# Mutating a minibinder against a bacterial DUF5615 domain-containing protein

Target sequence: MKLLLDENLPKGLKQHFPEHEIYTVRDMGWQGKKNGELLMLMMADNFNVLITFDKNLRHQQNFAKYPIAVLVLNAWGNSMPFLEPLLPQMRETLSRSLPTGATVVSLS

Starting binder sequence: SRARIRRQIAQVQANLRAIAASYRRYARQYYRSRSRRARAELRRILIYLRQIYRQQQRRLRRLRRELAQ

Backbone model:
């Protein structure tokens, strides 16, 4: 699949998904784009999944309107040591067909 | 279903292995570090890893009980 890492995630996550085509918001030059504009750019560039740390309000509303799957990471923080434990479940989740809208990855 | 429970057990076991590997790496960094700031940051990481490891162990025990029914 073609994956986009949101700005709030460390680029170090990229190396853990060699079976996917993965880019950061910075790789694409989309820094500062907000939900609707980001989603339109993603659709135009054939992205399948947005991976993000921000779980709660605005991404759920926007992603229900746009046919993009969203993988929401739930951890104490968004640095690599806090996200590393999620990697097995992230890879398993991304190996399956994902619904449009949010899917939460959490160990708790 | 029993297949779903077995799949969940496999996922929890994978999570436990990843957490343990991370814990060993950051524990080694903690014991080698001479910086008070670095050690404090590593301590916070190790506390987190220990807490989620225990949560996953509890989840594993629950799933195994469900499978035995």
């Amino acid at each position: 699949m073609k994956l986009l890492l949101d700005e709030n995630l460390p680029k170090g996550l990229k190396q853990h998904f060699p079976e996917h085509e993965i880019y950061t918001v910075r790789d694409m030059g989309w820094q500062g784009k907000k939900n609707g504009e980001l989603l339109m750019l993603m659709m135009a560039d054939n992205f399948n999944v947005l991976i993000t740390f921000d779980k709660n309000l605005r991404h759920q509303q926007n992603f229900a309107k746009y046919p993009i799957a969203v993988l929401v990471l739930n951890a104490w923080g968004n640095s690599m040591p806090f996200l590393e434990p999620l990697l097995p479940q992230m890879r398993e989740t991304l190996s399956r067909s994902l619904p449009t809208g949010a899917t939460v990855v959490s160990l708790s | 279903s029993r297949a779903r429970i077995r799949r969940q057990i496999a996922q929890v076991q994978a999570n436990l292995r990843a957490i343990a590997a991370s814990y060993r790496r950051y524990a080694r960094q903690y014991y080698r570090s001479r910086s008070r700031r670095a050690r404090a940051e590593l301590r916070r990481i190790l506390i987190y890893l220990r807490q989620i490891y225990r949560q996953q162990q509890r989840r594993l025990r629950r799933l195994r009980r469900e499978l035995a029914q």

All structures and binding effects described here are computed predictions, and none comes from a measurement.

## Mutant 1: Y48F

Each mutant is made from and compared with the reference, the best design so far. If the starting binder carried Y48F, would its predicted binding get stronger?

Result: No, it would stay about the same. Tyr48, in the binder's second helix, lies against target Trp76 and Phe82. Phenylalanine lacks the hydroxyl but keeps the ring and both contacts, and also touches target Pro85. The mutation is not kept.

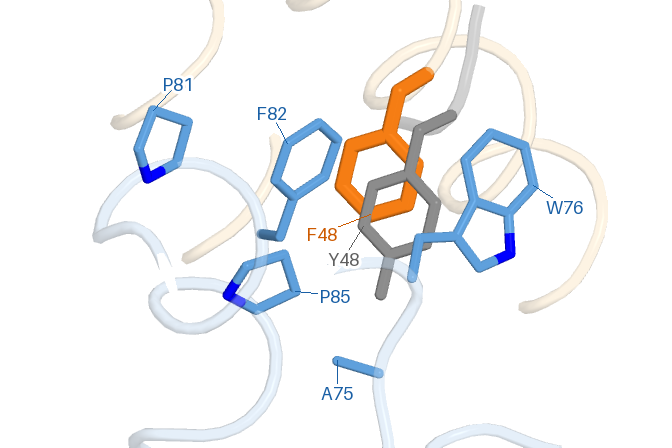
Y48F near target Trp76, Phe82 and Pro85, with the old side chain gray, the new one orange and target residues blue. Here and below, any dashes link polar atoms that lie close in one sampled model; a bond that most other predictions lack is treated as absent in the text.

## Mutant 2: Q55N

What is the verdict on Q55N?

Result: Predicted to be beneficial. The shorter amide, in the second helix, still rests against target Ser108. Elsewhere, binder Asn15 gains a hydrogen bond to target Gln89 and binder Ile52 reaches target Leu107, while binder Ser22 loses its hydrogen bond to target Glu84. The shorter side chain may let the helices settle differently. This mutant becomes the reference.

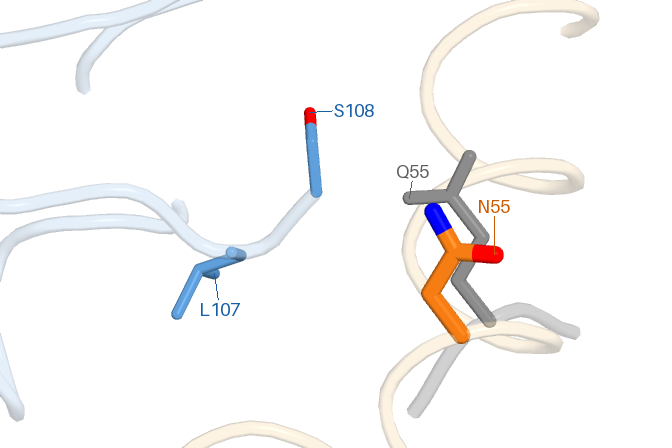
Q55N beside target Leu107 and Ser108.

## Mutant 3: R7L, Q11N, Y48F, R59E

Do these four mutations strengthen binding?

Result: No, predicted binding gets far weaker. In the first helix, binder Gln11 lies against target Gln89 and Glu92, whereas the shorter Asn11 only grazes Glu92. Hydrogen bonds from binder Asn15 to target Gln89 and from binder Gln56 to the target's Leu107 backbone disappear. Phe48 keeps the tyrosine's contacts, and positions 7 and 59 have no lasting ones. Lost reach at 11 may contribute.

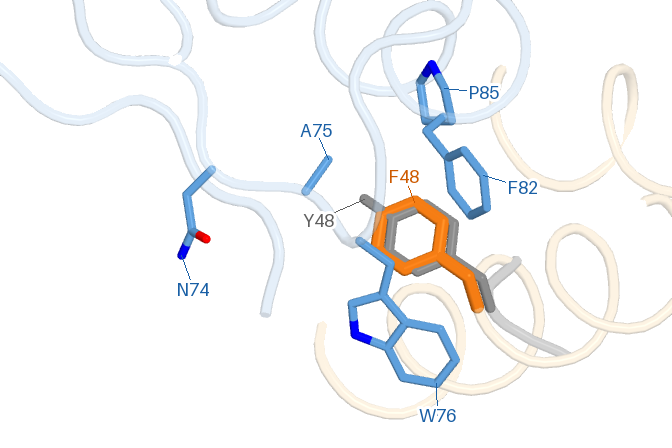
Y48F near target Ala75, Trp76 and Phe82.

## Mutant 4: R7Y, I19Y, R44Y, I45L

Up, down or flat: where does this combination take binding?

Result: Down, in the prediction. Binder position 19 trades target Leu107 for Pro85, binder Gln11 loses its contacts, and the Asn15 bond to target Gln89 breaks, so the bulky Tyr19 may displace the first helix. Tyr44 adds target Trp76 to its Phe82 contact, Leu45 stays on target Pro81 and Phe82, and position 7 remains uninvolved.

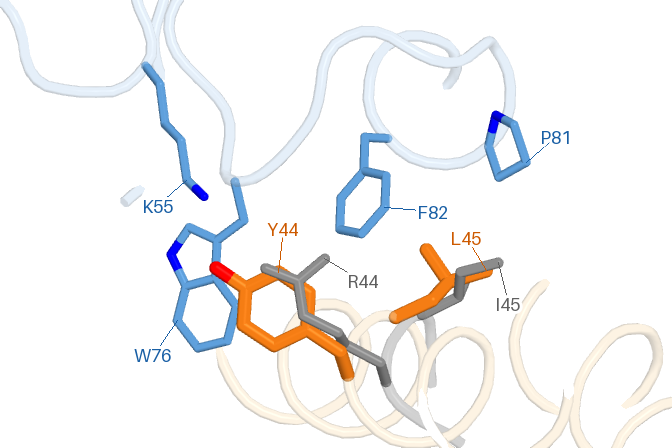
R44Y and I45L near target Trp76, Pro81 and Phe82.

## Mutant 5: Q11R, N15D, E41R, I45L

If the binder carried these mutations, would it bind more strongly?

Result: No, it is predicted to bind far more weakly, and no reliable bound arrangement emerges. Charges replace the binder's two neutral amides facing target Gln89, which may disrupt that patch. Binder Glu41 has no lasting contact to lose, and leucine at 45 keeps its contacts in mutant 4, but no single cause is established.

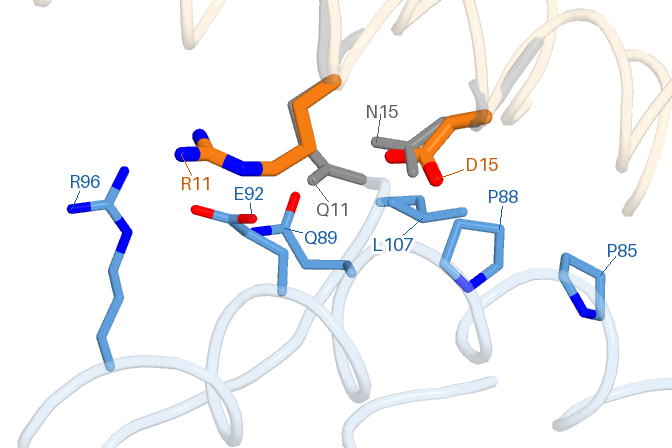
N15D and Q11R laid onto the reference pose, near target Gln89, Glu92 and Leu107.

## Mutant 6: R7G, Y26M, L49K, R59L

What is the verdict on this set?

Result: Strongly detrimental in the prediction, with the binder's placement left uncertain. Binder Tyr26 normally touches target Pro81 and hydrogen-bonds to Glu84, a bond methionine cannot reproduce. Lys49 brings a charge where leucine skims target Pro81 and Pro85. Positions 7 and 59 have no lasting contacts, though glycine could loosen the first helix.

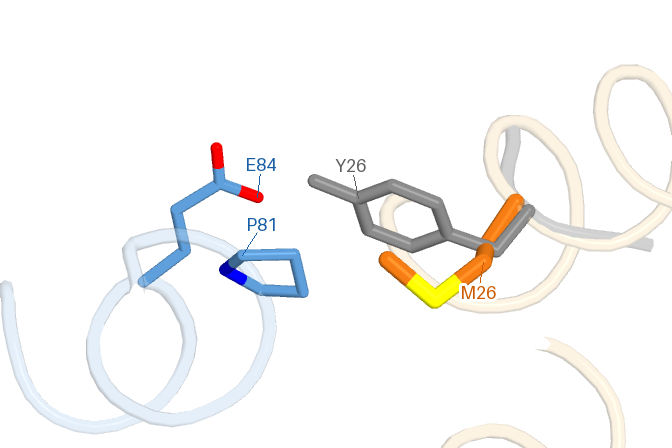
Y26M laid onto the reference pose, beside target Pro81 and Glu84.

## Mutant 7: N15Q, A18L, S22A, I52N

Do these mutations strengthen binding?

Result: No, predicted binding gets much weaker, and the binder adopts a different pose. Its positions 15, 18 and 22 leave the target's Glu84 to Gln89 stretch for Pro99, Ala64 and Pro67, respectively. Asn52 holds no contact, where isoleucine covers target Pro85 and Leu107. Making that nonpolar position polar, or crowding target Pro88 with Leu18, could disfavor the original site.

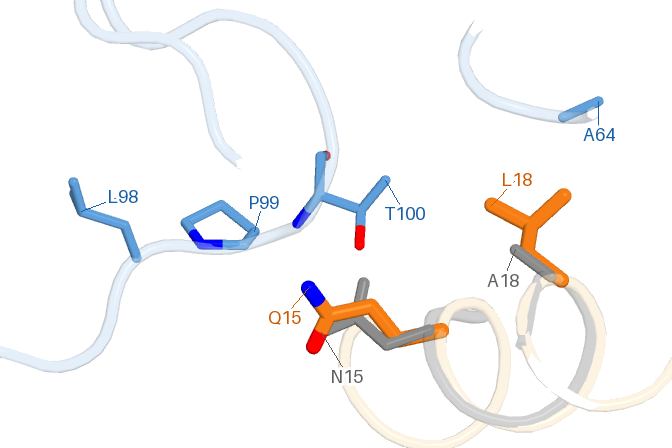
N15Q and A18L near target Ala64 and Pro99, with the old binder laid onto the new pose.

## Mutant 8: Y48F

Up, down or flat: how does Y48F affect binding now that the reference carries Asn55?

Result: Down, as modelled. The ring keeps target Trp76 and Phe82 but loses Ala75, and binder Asn15 loses its bond to target Gln89. The same mutation is neutral in the starting design, which has neither interaction to lose. The hydroxyl's value therefore seems to depend on how the rest of the binder sits.

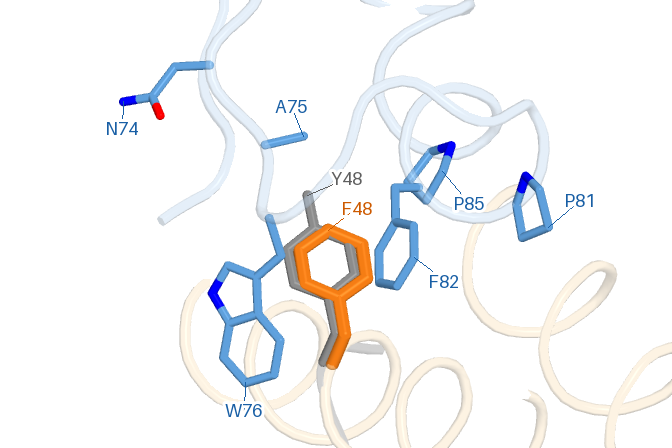
Y48F near target Ala75, Trp76 and Phe82.

## Mutant 9: Q11H, Y26W, I45F, Q56Y

If the binder carried these four aromatic residues, would binding get stronger?

Result: No, it is expected to weaken sharply, and the complex has no dependable pose. All four replace contacting residues: binder Gln11 at target Gln89 and Glu92, Tyr26 at Pro81 and Glu84, Ile45 at Pro81 and Phe82, and Gln56 at Leu107. Larger, stiffer side chains may fail to fit or to preserve the hydrogen bonds.

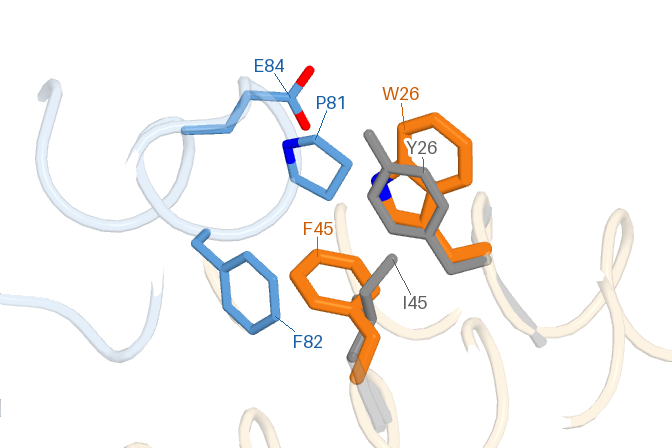
I45F and Y26W laid onto the reference pose, near target Pro81, Phe82 and Glu84.

## Mutant 10: I47D

What is the verdict on I47D?

Result: Predicted to be neutral. Binder position 47 touches target Trp76 as either isoleucine or aspartate. Tolerance of a charge suggests a partly exposed spot at the edge of the interface. The reference keeps Ile47.

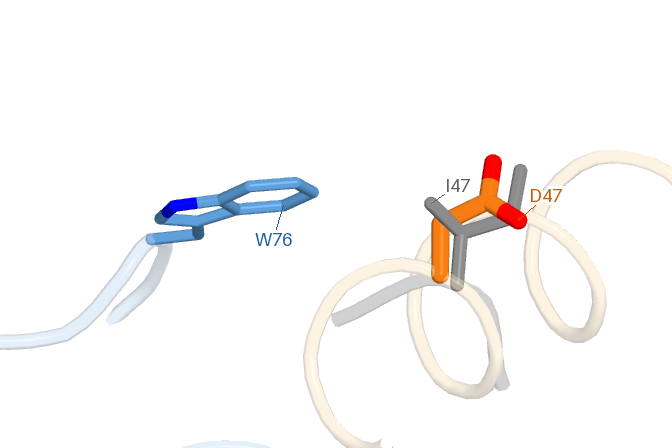
I47D beside target Trp76.

## Mutant 11: R7K, Q11M, N15P, I19V

Do these first-helix mutations strengthen binding?

Result: No, predicted binding falls steeply. Binder Met11 and Pro15 retain target Glu92 and Leu107, respectively, but both lose Gln89. Val19 shifts from target Leu107 to Pro85, and Lys7 just brushes target Glu92. Proline lacks a backbone NH and may distort the helix, so it is a plausible, though unproven, culprit.

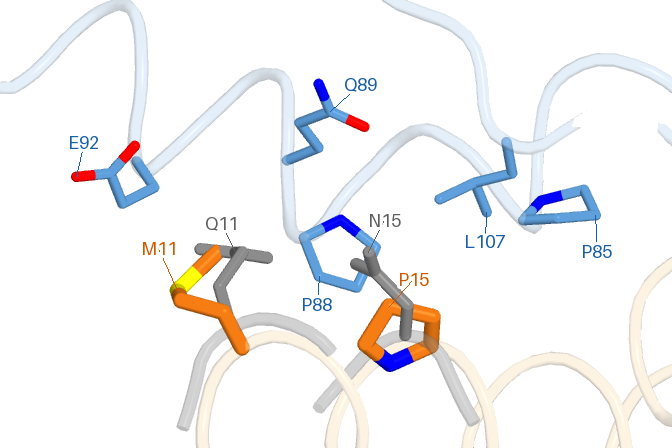
N15P and Q11M near target Gln89, Glu92 and Leu107.

## Mutant 12: R34T

Up, down or flat: how does R34T affect binding?

Result: Flat, in the prediction. Position 34 sits in the loop between the binder's helices, and neither side chain makes lasting contact with the target, which probably explains the indifference. Arg34 stays.

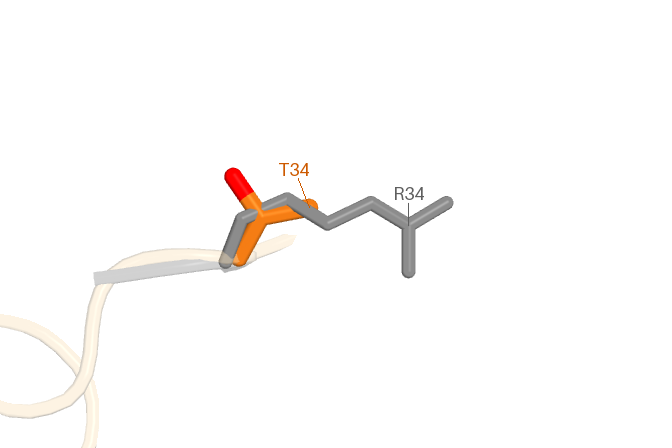
R34T, with no target residue close enough to be drawn.

## Mutant 13: V12T, Q51I, R58A, R59K

If the binder carried this set, would binding get stronger?

Result: No, predicted binding would stay about the same. Binder Ile51 lies against target Trp76, which glutamine only grazes, while positions 12, 58 and 59 stay clear of the target. The added nonpolar contact brings no evident gain in this combination, and the reference is unchanged.

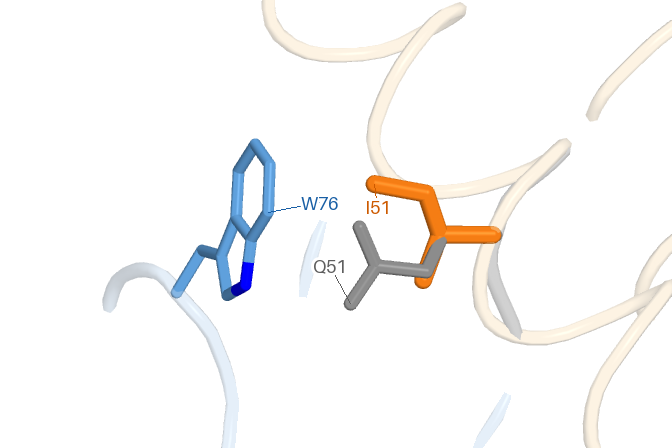
Q51I beside target Trp76.

## Mutant 14: Q11E, I19W, L49W, N55V

What is the verdict on these four?

Result: Predicted to be highly detrimental. Binder Trp49 gains a hydrogen bond to the target's Pro81 backbone and contacts with Glu84 and Pro85. However, binder positions 11, 15, 18 and 19 all lose their contacts, and Val55 gives up target Ser108. The tryptophans may wedge the first helix away, and Glu11 could be repelled by target Glu92.

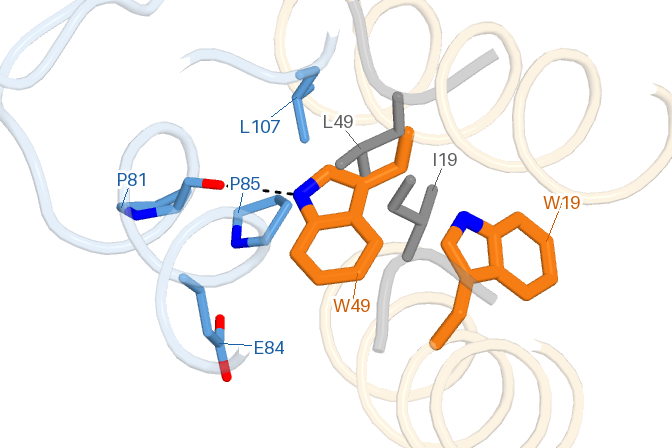
L49W and I19W near target Pro81, Glu84, Pro85 and Leu107.

## Mutant 15: I52W

Does I52W strengthen binding?

Result: No, predicted binding gets far weaker, and the binder cannot be placed with confidence. Binder Ile52 fits against target Pro85 and Leu107 in the middle of the interface. Tryptophan is also nonpolar, so its size and shape are the likely problem.

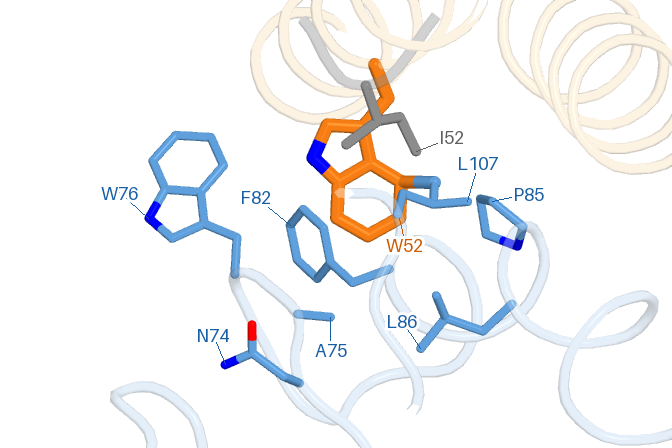
I52W near target Phe82, Pro85 and Leu107.

## Mutant 16: A14L

Up, down or flat: how does A14L affect binding?

Result: Flat, as computed. In the binder's first helix, alanine and leucine both only skim target Pro88. The extra bulk apparently finds room without adding useful packing, and it is not carried forward.

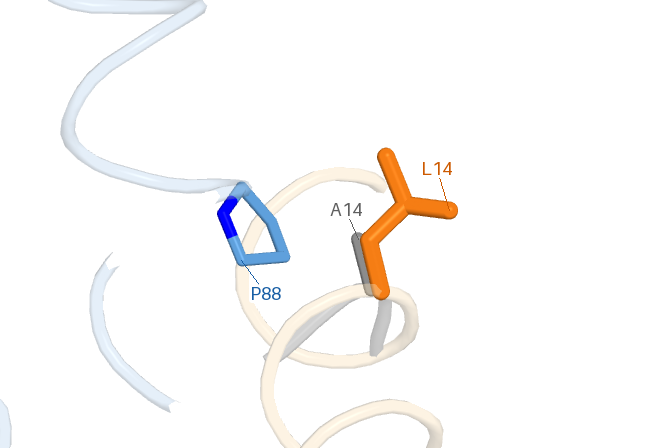
A14L beside target Pro88.

## Mutant 17: Q11Y

If the binder carried Q11Y, would binding get stronger?

Result: No, it is predicted to weaken greatly. Binder Tyr11 gains a hydrogen bond to target Glu92 but loses contact with Gln89, and binder Asn15 loses its bond to that same residue. A new hydrogen bond seemingly cannot make up for disturbing the Gln89 patch.

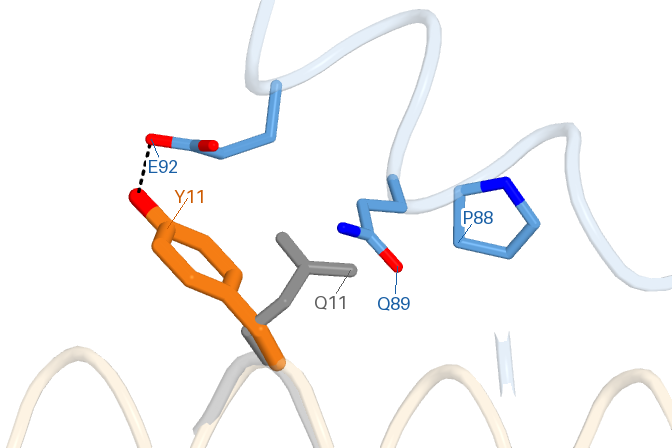
Q11Y near target Pro88, Gln89 and Glu92.

## Mutant 18: V12T, A14I, S22L, Q51I

What is the verdict on this combination?

Result: Predicted to be beneficial. Three glancing contacts become fuller: binder Ile14 on target Pro88, Leu22 on Glu84 and Pro85, and Ile51 on Trp76. Binder Gln11 gains a hydrogen bond to the target's Pro88 backbone, although binder Arg44 now nears the like-charged target Lys55. Thr12 makes no lasting contact.

Since V12T and Q51I belong to neutral mutant 13, added packing at 14 and 22 is the likelier explanation, but neither mutation is tested alone. All four enter the new reference.

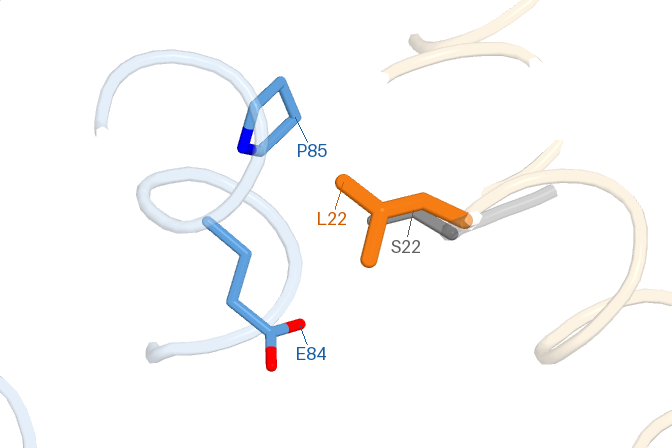
S22L beside target Glu84 and Pro85.

## Mutant 19: N15Q, I19N, Y48P, I51A

Do these mutations strengthen binding?

Result: No, predicted binding gets far weaker, with no trustworthy pose. Binder Pro48 removes the ring covering target Ala75, Trp76 and Phe82 and may kink the second helix, while Ala51 offers Trp76 less surface. Binder Asn19 puts a polar group by target Leu107, and Gln15 lengthens the partner of target Gln89. Any of these could contribute.

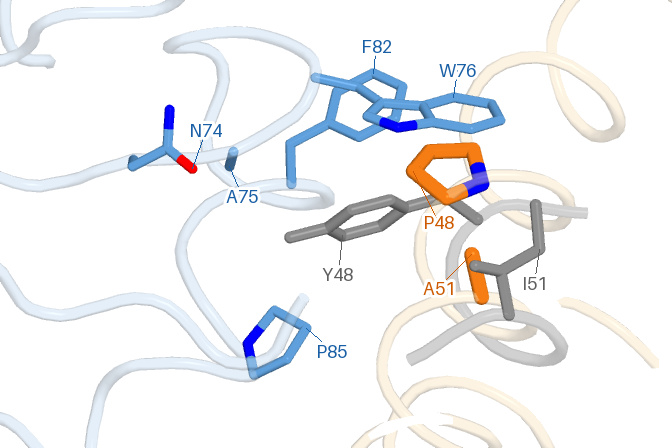
Y48P and I51A laid onto the reference pose, near target Ala75, Trp76 and Phe82.

## What this target wants from a binder

The best design is mutant 18, which carries V12T, A14I, S22L, Q51I and Q55N. Its modelled interface is confident, and its predicted binding is far better than the starting binder's.

Final sequence: SRARIRRQIAQTQINLRAIAALYRRYARQYYRSRSRRARAELRRILIYLRIIYRNQQRRLRRLRRELAQ

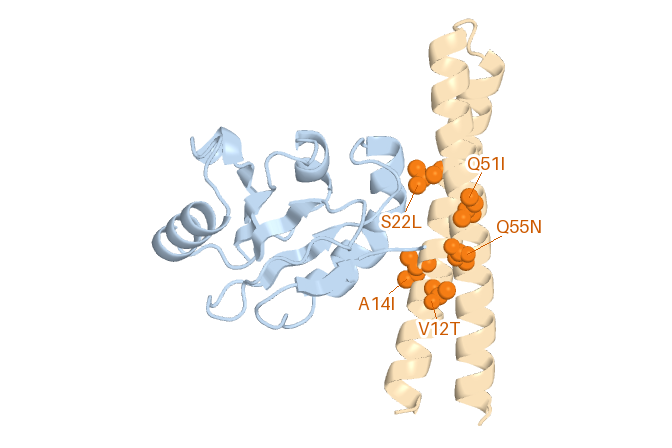
The final complex, with the target pale blue, the binder pale orange and side chains that differ from the start as orange spheres.

The predictions favor a core of medium-sized nonpolar side chains. Binder Ile19 and Ile52 cover target Leu107, with Leu22, Leu49 and Ile52 on Pro85, Ile14 on Pro88, and Ile45 on Pro81 and Phe82. Binder Tyr48 lies across target Ala75, Trp76 and Phe82, with Ile51 also on Trp76.

Around this core, they favor well-placed polar groups. Binder Gln11 and Asn15 engage target Gln89, and every mutant recorded as losing the Asn15 hydrogen bond fares worse. Binder Arg25 forms a salt bridge with target Glu84, to which Tyr26 hydrogen-bonds. Binder Gln56 bonds to the target's Leu107 backbone, and asparagine suits position 55, beside target Ser108, better than glutamine.

Single mutations argue against tryptophan at binder position 52, tyrosine at 11 and, once Asn55 is present, phenylalanine at 48. Combined mutations suggest, less firmly, avoiding helix prolines, large aromatics at 19 and polar residues in the core. Binder positions 34 and 47 tolerate the changes tried, with no predicted gain.